Student: The target is an iron chaperone from Bifidobacterium tsurumiense, or possibly one domain of it, and the design is a 64-residue minibinder.

Target sequence: MTENAVDAKLIEEYIAEQPEERQAILRKVHETIDAAIGQYTATMAYGMPTYRGRRNIIHFASQKHLLGIYPGSQAIVQFAEELKPYKTSKGAIQFPFDKPIPYELIGRIAKWGYGQQS

Starting design: DEEEEEEDDEAVETYLLQIAYAFSQPNISPETKQMMMELLEFMLSNGLITQKDYEFYKKQGEEQ

Here is the predicted structure of the unmutated complex.
Amino acid sequence: MTENAVDAKLIEEYIAEQPEERQAILRKVHETIDAAIGQYTATMAYGMPTYRGRRNIIHFASQKHLLGIYPGSQAIVQFAEELKPYKTSKGAIQFPFDKPIPYELIGRIAKWGYGQQS
Amino acid sequence: DEEEEEEDDEAVETYLLQIAYAFSQPNISPETKQMMMELLEFMLSNGLITQKDYEFYKKQGEEQ
Repeated sequence: MTENAVDAKLIEEYIAEQPEERQAILRKVHETIDAAIGQYTATMAYGMPTYRGRRNIIHFASQKHLLGIYPGSQAIVQFAEELKPYKTSKGAIQFPFDKPIPYELIGRIAKWGYGQQS
Repeated sequence: DEEEEEEDDEAVETYLLQIAYAFSQPNISPETKQMMMELLEFMLSNGLITQKDYEFYKKQGEEQ
């Protein structure tokens, strides 16, 4: 019935496949994005957890030493000042796992992207 | 209209997502890694991404 219930299972399965020491961080990332945006379908676009409204809003992926956040190029331009401490590119942000993860920033980026998709 | 900059940006972002996914896999094959590097070089050579973008993804694939 609800798309969010099915979507949560897909993302939880992805997280459970990651190294145990990463799972708490990744679960918090998911909870942060889920809380920040309204209606979405979660899917595994390109093998990555993906939050889709009318189009893809944001993705994340766990990498060996960093958390990848992929909110699209417009979001990176919008948040450029706050993203200066981090490595970014066209559409990608890297947050090293050995530094504090800025969950509140991730949530604001996701919320902004959700608002742009309409 | 299809050839406008907006559609090219969307395609490039899609390719970069595919590269990011491939490089996130712990057991990426050498063949897949080479294909992703060739795609990055193609995009750089055609002006679809900047040198900064290229170095970002290249470093990800090399794993420091």

Where do they meet?

Tutor: The binder's first and third helices lie against a site that includes the target's Tyr46, Met48, Tyr70 and Ser73, plus a loop from Lys87 to Ala92. Every structure and outcome here is a computed prediction, with no measurement behind it.

Student: How does the binder fare with Glu13Arg, Leu16Glu and Glu63Gln?

Tutor: It ranks lower than the start, our baseline, and has no reliable pose. Glu13 hydrogen-bonds to target Ser73, Glu63 to target His65, and both Glu13 and Leu16 pack on target Lys90. Arginine near that lysine may be repelled.

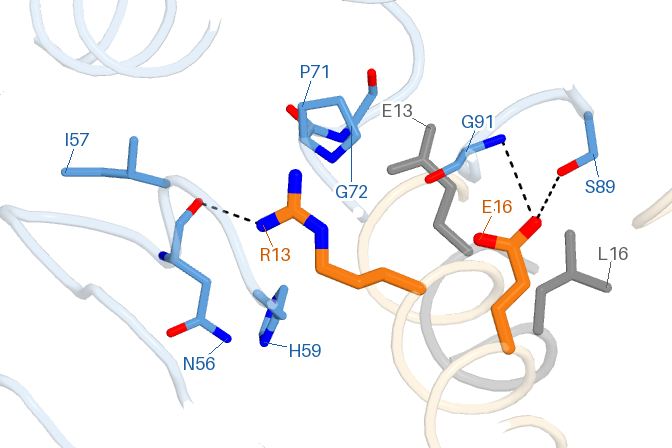
Glu13Arg and Leu16Glu near target His59, Gly72 and Ser89, with old side chains gray, new ones orange and target residues blue. The close-ups each come from a single predicted structure, whose polar contacts are dashed; the discussion ignores those that don't recur across predictions.

Student: What about Thr14Arg with Lys59Glu?

Tutor: The ranking is about level, so the baseline stays. Arg14 packs on target Tyr46 as threonine does. Glu59 turns a like-charge encounter with target Lys87 into a salt bridge, yet the pair brings no predicted gain.

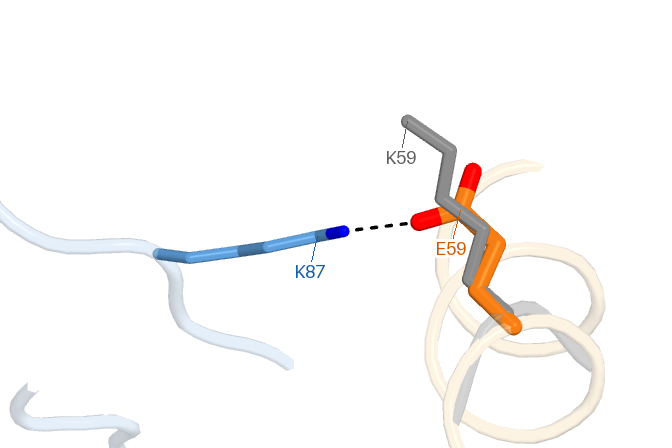
Lys59Glu beside target Lys87.

Student: And Leu17Met, Tyr21Trp and Asp53Tyr?

Tutor: That mutant ranks lower, its placement uncertain. In the baseline, Leu17 and Tyr21 share the target's Tyr46 and Met48, while Asp53 hydrogen-bonds to the backbone of target Lys90. Larger rings may fit poorly.

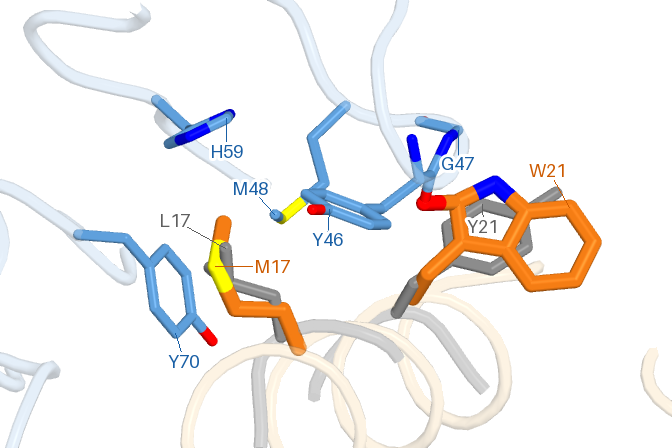
Leu17Met and Tyr21Trp with target Tyr46, Met48 and Tyr70.

Student: Next is Asp9Ala with Ala20Trp.

Tutor: It ranks lower and finds no convincing pose. Alanine cannot keep Asp9's salt bridge to target Lys90, and tryptophan may be too bulky where Ala20 meets target Tyr70.

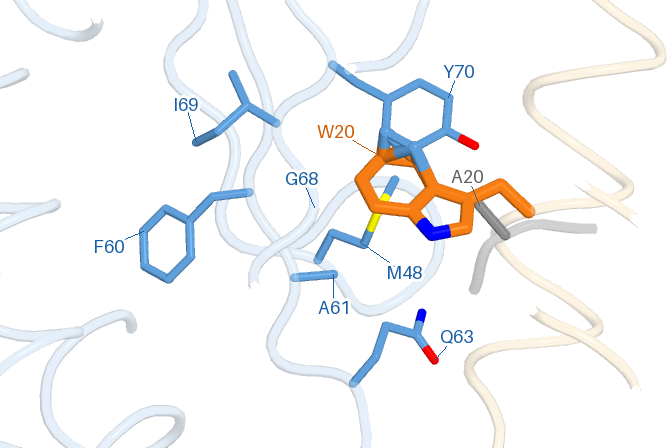
Ala20Trp near target Met48, Gln63 and Tyr70.

Student: What do Asp9Asn, Tyr21Glu and Ser45Asp do?

Tutor: The mutant ranks lower, with no dependable pose. Position 9 loses its charge, and glutamate replaces the ring resting on target Tyr46, Gly47 and Met48, a largely nonpolar patch. Binder Ser45 has no steady contact to lose.

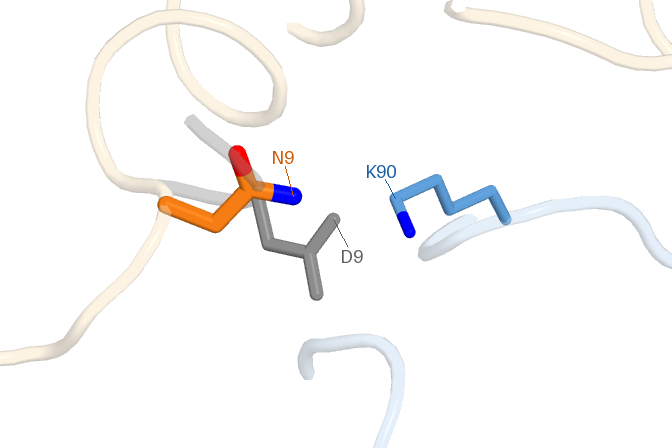
Asp9Asn laid onto the baseline pose, beside target Lys90.

Student: How about Leu17His, Phe56Leu and Glu63Ile?

Tutor: Lower than the baseline, and its position is unresolved. Histidine brings polarity to Leu17's site among target Tyr46, Met48, His59 and Tyr70. Leucine may cover less of the target's Lys87 loop than Phe56, and isoleucine cannot hydrogen-bond to target His65.

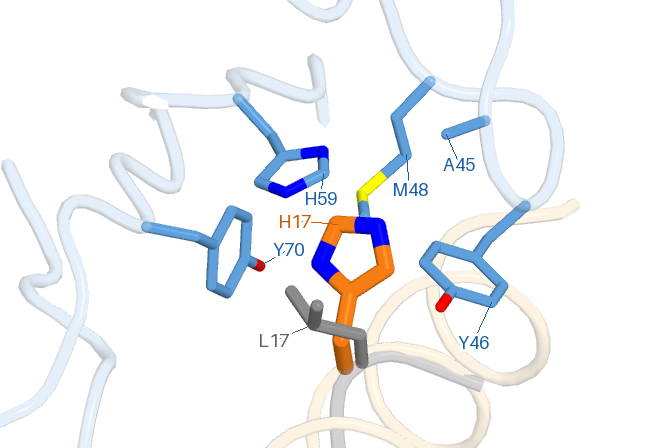
Leu17His laid onto the baseline pose, among target Tyr46, Met48, His59 and Tyr70.

Student: Suppose we make Gln18Arg, Phe56Pro and Tyr57Trp.

Tutor: The result ranks lower, without a trustworthy pose. Gln18 packs on target Tyr46, while Phe56 and Tyr57 cover the loop around target Ser89. Proline removes a ring and probably disrupts the third helix.

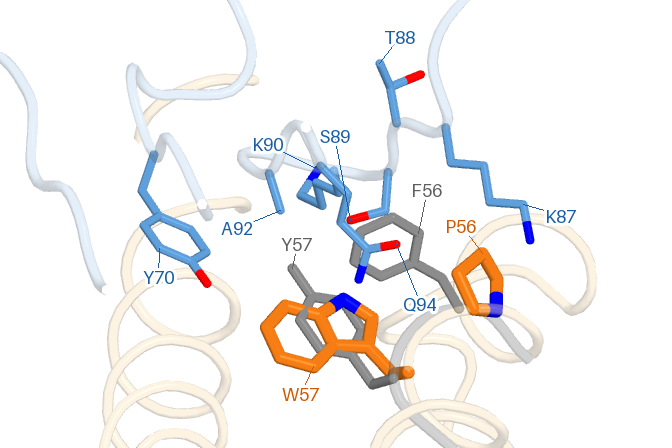
Phe56Pro and Tyr57Trp laid onto the baseline pose, by target Lys87, Ser89 and Gln94.

Student: And Tyr21Phe with Tyr57Leu?

Tutor: This pair ranks lower, with no clear docking. Both substitutions remove a hydroxyl. Tyr57's hydrogen bonds to the backbone of target Lys90 may be the greater loss, since Tyr21 is seen only packing, but nothing separates the two.

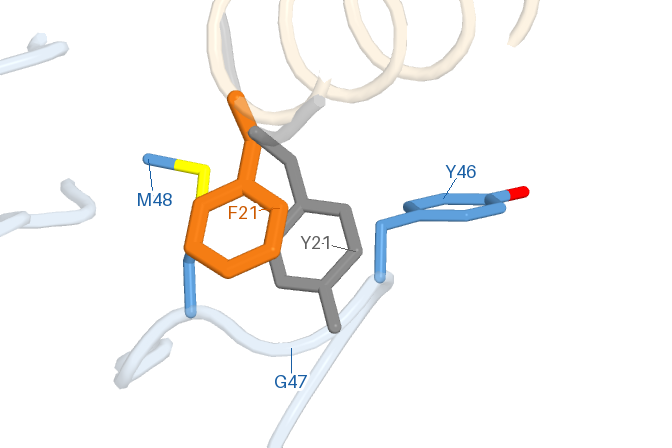
Tyr21Phe against target Tyr46, Gly47 and Met48.

Student: What happens with Ala20Ile, Gln60Phe and Gln64Asn?

Tutor: The mutant ranks higher and becomes the baseline. Ile20 offers target Tyr70 more nonpolar surface than alanine. Phe60 gives up a hydrogen bond to target Gln63 but still packs on it, and Asn64 now grazes target Lys64. Binder Glu13 also gains packing on target Gly72 and Ser73. Fuller packing may explain the gain, though no substitution earns credit alone.

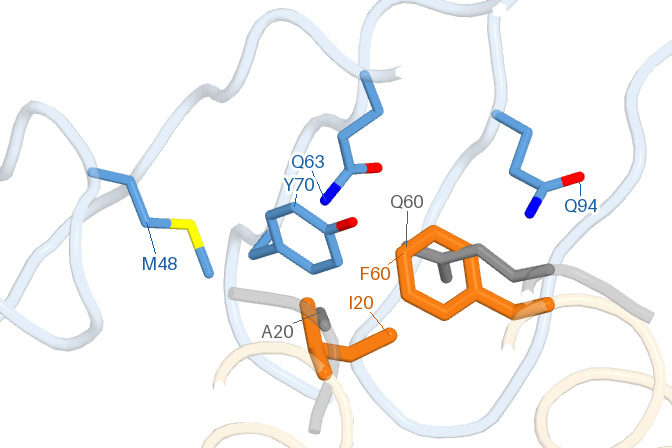
Gln60Phe and Ala20Ile with target Met48, Gln63, Tyr70 and Gln94.

Student: From there, what about Glu13Pro, Leu17Ile and Asp53Ser?

Tutor: It ranks far lower, and the pose becomes unreliable. Proline cannot reproduce Glu13's hydrogen bonds to target Ser73 and may bend the helix. Isoleucine reshapes the contact with target Tyr46 and Tyr70, and serine may fall short of Asp53's partners, target Ser89 and Lys90.

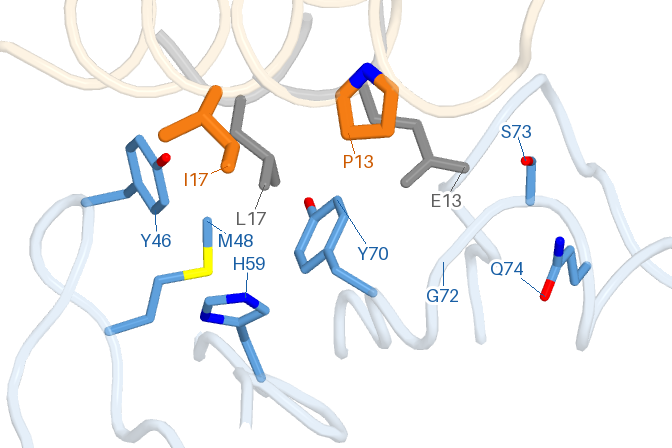
Glu13Pro and Leu17Ile laid onto the baseline pose, near target Tyr46, Tyr70 and Ser73.

Student: And Leu16Ala, Leu48Tyr and Glu63Leu?

Tutor: Far lower, with no settled placement. Binder Leu48 and Glu63 only brush the target, whereas Leu16 packs on target Lys90. Shortening it may leave that lysine's hydrocarbon stem uncovered.

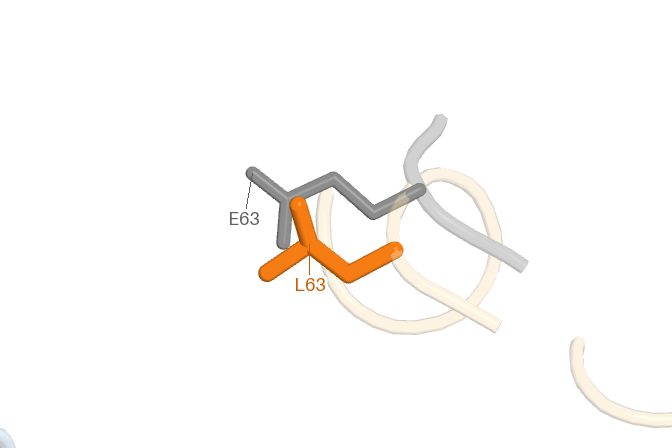
Glu63Leu, with no target residue close enough to draw.

Student: How does Thr14Leu with Leu17Ile rank?

Tutor: Much lower, and no firm pose emerges. Thr14 hardly reaches target Tyr46, while Leu17 packs on both it and target Tyr70. Isoleucine branches nearer the backbone and may fit less well, though Thr14Leu could contribute.

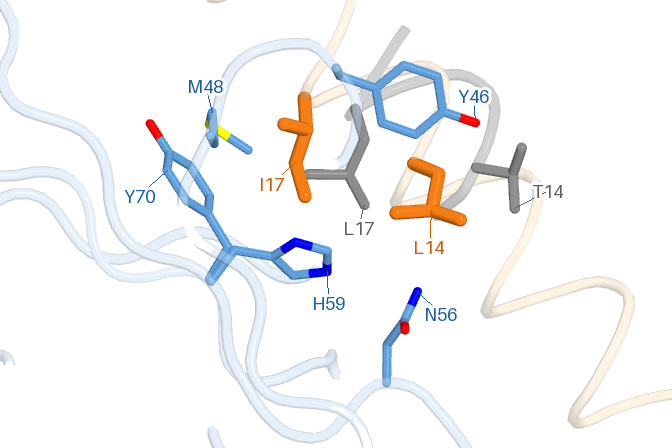
Leu17Ile and Thr14Leu near target Tyr46, Met48 and Tyr70.

Student: What about Asp9Asn with Thr14Arg?

Tutor: This one ranks higher and is carried forward. Asn9 trades the salt bridge with target Lys90 for hydrogen bonds to both Lys90 and target Ser73, while Arg14 only skims target Tyr46. The amide's bridging is a plausible cause. Both substitutions appear in earlier mutants that bring no gain, so context seems to matter.

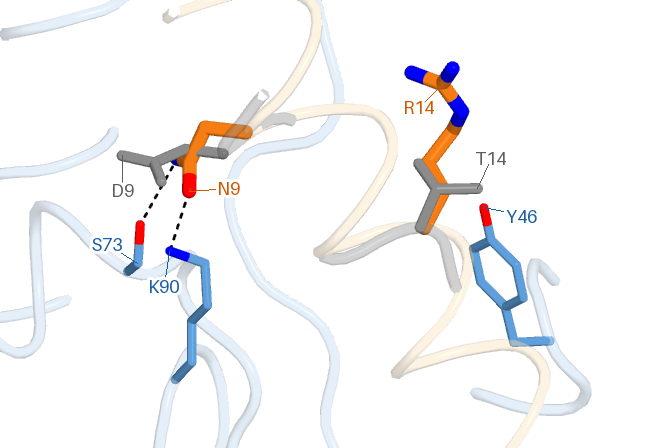
Asp9Asn and Thr14Arg with target Tyr46, Ser73 and Lys90.

Student: Next come Tyr21Trp, Tyr57Gln and Asn64Met.

Tutor: Together they rank far lower. Trp21 keeps target Tyr46 but loses Gly47. Gln57 has no steady contact, where tyrosine holds target Ser89 and the Lys90 backbone. Met64 packs on target Lys64 instead of hydrogen-bonding to its backbone. Contacts gained elsewhere, including one from binder Lys52 to target Thr88, do not compensate.

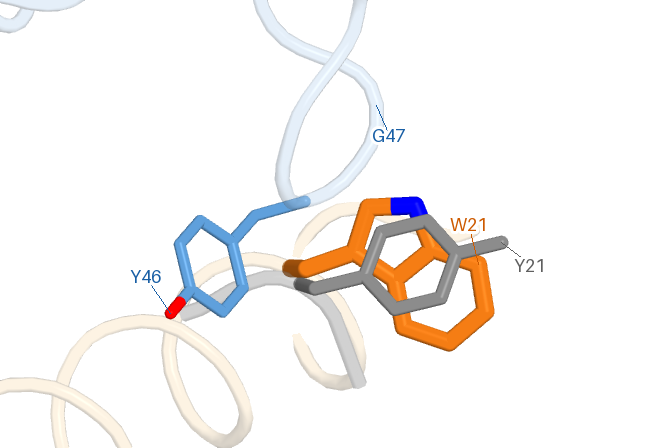
Tyr21Trp beside target Tyr46 and Gly47.

Student: And Thr32Ile, Glu55Asp and Lys58Tyr?

Tutor: The mutant ranks higher, giving a new baseline. None of these positions steadily touches the target, before or after. Binder Lys52 gains a hydrogen bond to the backbone of target Thr88, but so does the previous mutant, so contacts leave this largely unexplained.

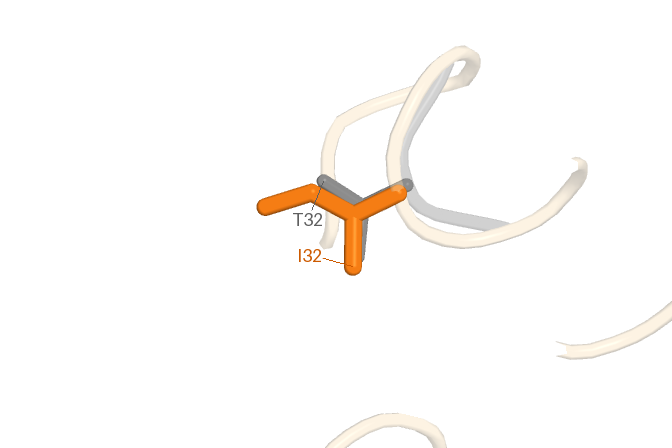
Thr32Ile, with no target residue near enough to show.

Student: What follows from Tyr21Arg, Asp53Glu and Asn64Ile?

Tutor: It ranks far lower, and its pose is in doubt. Arginine replaces the ring on target Tyr46 and Gly47. Glutamate may overshoot Asp53's hydrogen bond to the target Lys90 backbone, and isoleucine lacks the amide Asn64 offers target Lys64.

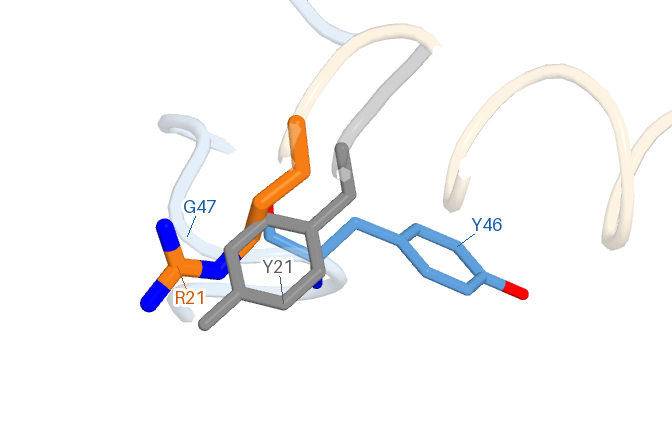
Tyr21Arg by target Tyr46 and Gly47.

Student: How about Arg14Ile, Leu16His and Tyr57His?

Tutor: Far lower, with no credible pose. Arg14 has little contact to lose. Histidine is more polar than Leu16 against target Lys90, and shorter than Tyr57, so it may miss the hydrogen bond to target Ser89.

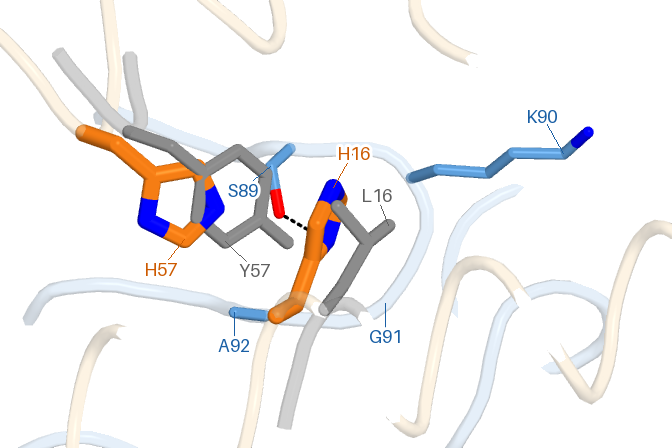
Leu16His and Tyr57His around target Ser89, Lys90 and Ala92.

Student: And Leu16Ser with Phe60Leu?

Tutor: That pair ranks much lower. Leu60 still packs on target Gln63, but Ser16 loses target Lys90. Binder Asn9, Val12 and Glu13 also shed contacts, despite gains at Leu17 and Ser24. This suggests that Leu16 helps seat the first helix.

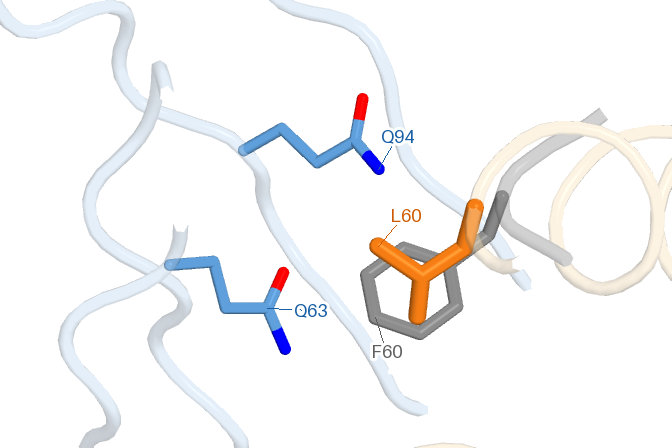
Phe60Leu with target Gln63 and Gln94.

Student: What do Val12Phe, Tyr57Asn and Lys59Tyr give?

Tutor: A mutant that ranks far lower and cannot be placed reliably. Phenylalanine may crowd target Lys90 where Val12 fits, and asparagine lacks Tyr57's reach toward target Ser89. Any relief from removing the positive charge near target Lys87 is insufficient.

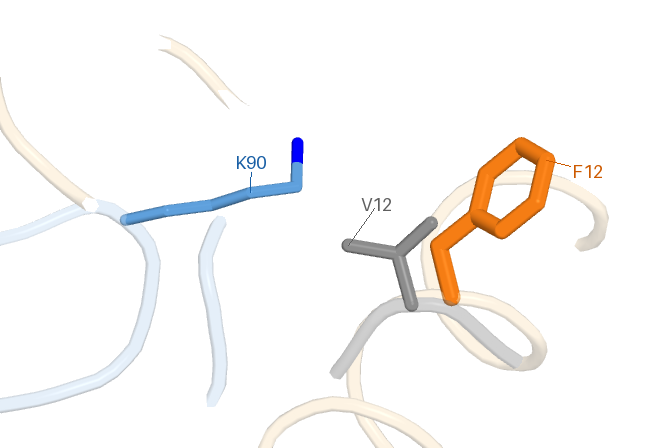
Val12Phe laid onto the baseline pose, beside target Lys90.

Student: Which design comes out best?

Tutor: The one carrying Asp9Asn, Thr14Arg, Ala20Ile, Thr32Ile, Glu55Asp, Lys58Tyr, Gln60Phe and Gln64Asn. It ranks far higher than the start, with a confidently predicted interface.

Final design: DEEEEEEDNEAVERYLLQIIYAFSQPNISPEIKQMMMELLEFMLSNGLITQKDYDFYYKFGEEN

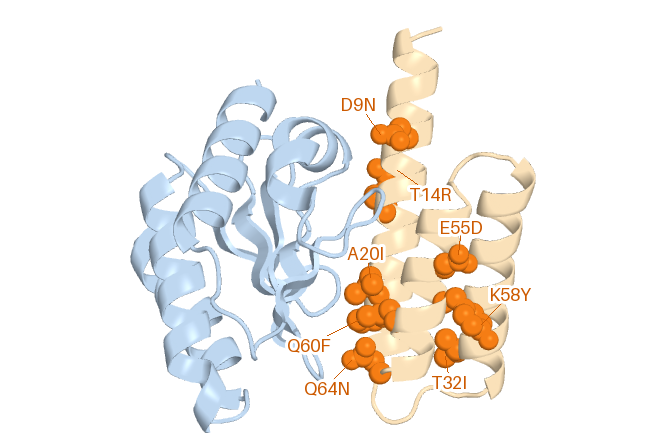
The final complex, with the target pale blue, the binder pale orange and side chains that differ from the start as orange spheres.

Student: So what does this target want from a binder?

Tutor: The predictions favor surrounding target Lys90 with the binder's nonpolar Val12 and Leu16 and hydrogen-bonding Asn9 and Asp53, while Glu13 holds target Ser73. The patch around target Tyr46 and Tyr70 suits leucine at binder position 17, isoleucine at 20 and tyrosine at 21. On the third helix, they favor aromatic rings: Phe56 along the target's Lys87 loop, Tyr57 with its hydroxyl at target Ser89, and Phe60 against target Gln63.

They disfavor prolines in the contact helices and small or polar replacements for Leu16, and every mutant that replaces Leu17, Tyr21 or Tyr57 ranks lower. An added salt bridge need not improve predicted binding. Since the substitutions always come in groups, each single-position preference remains an inference.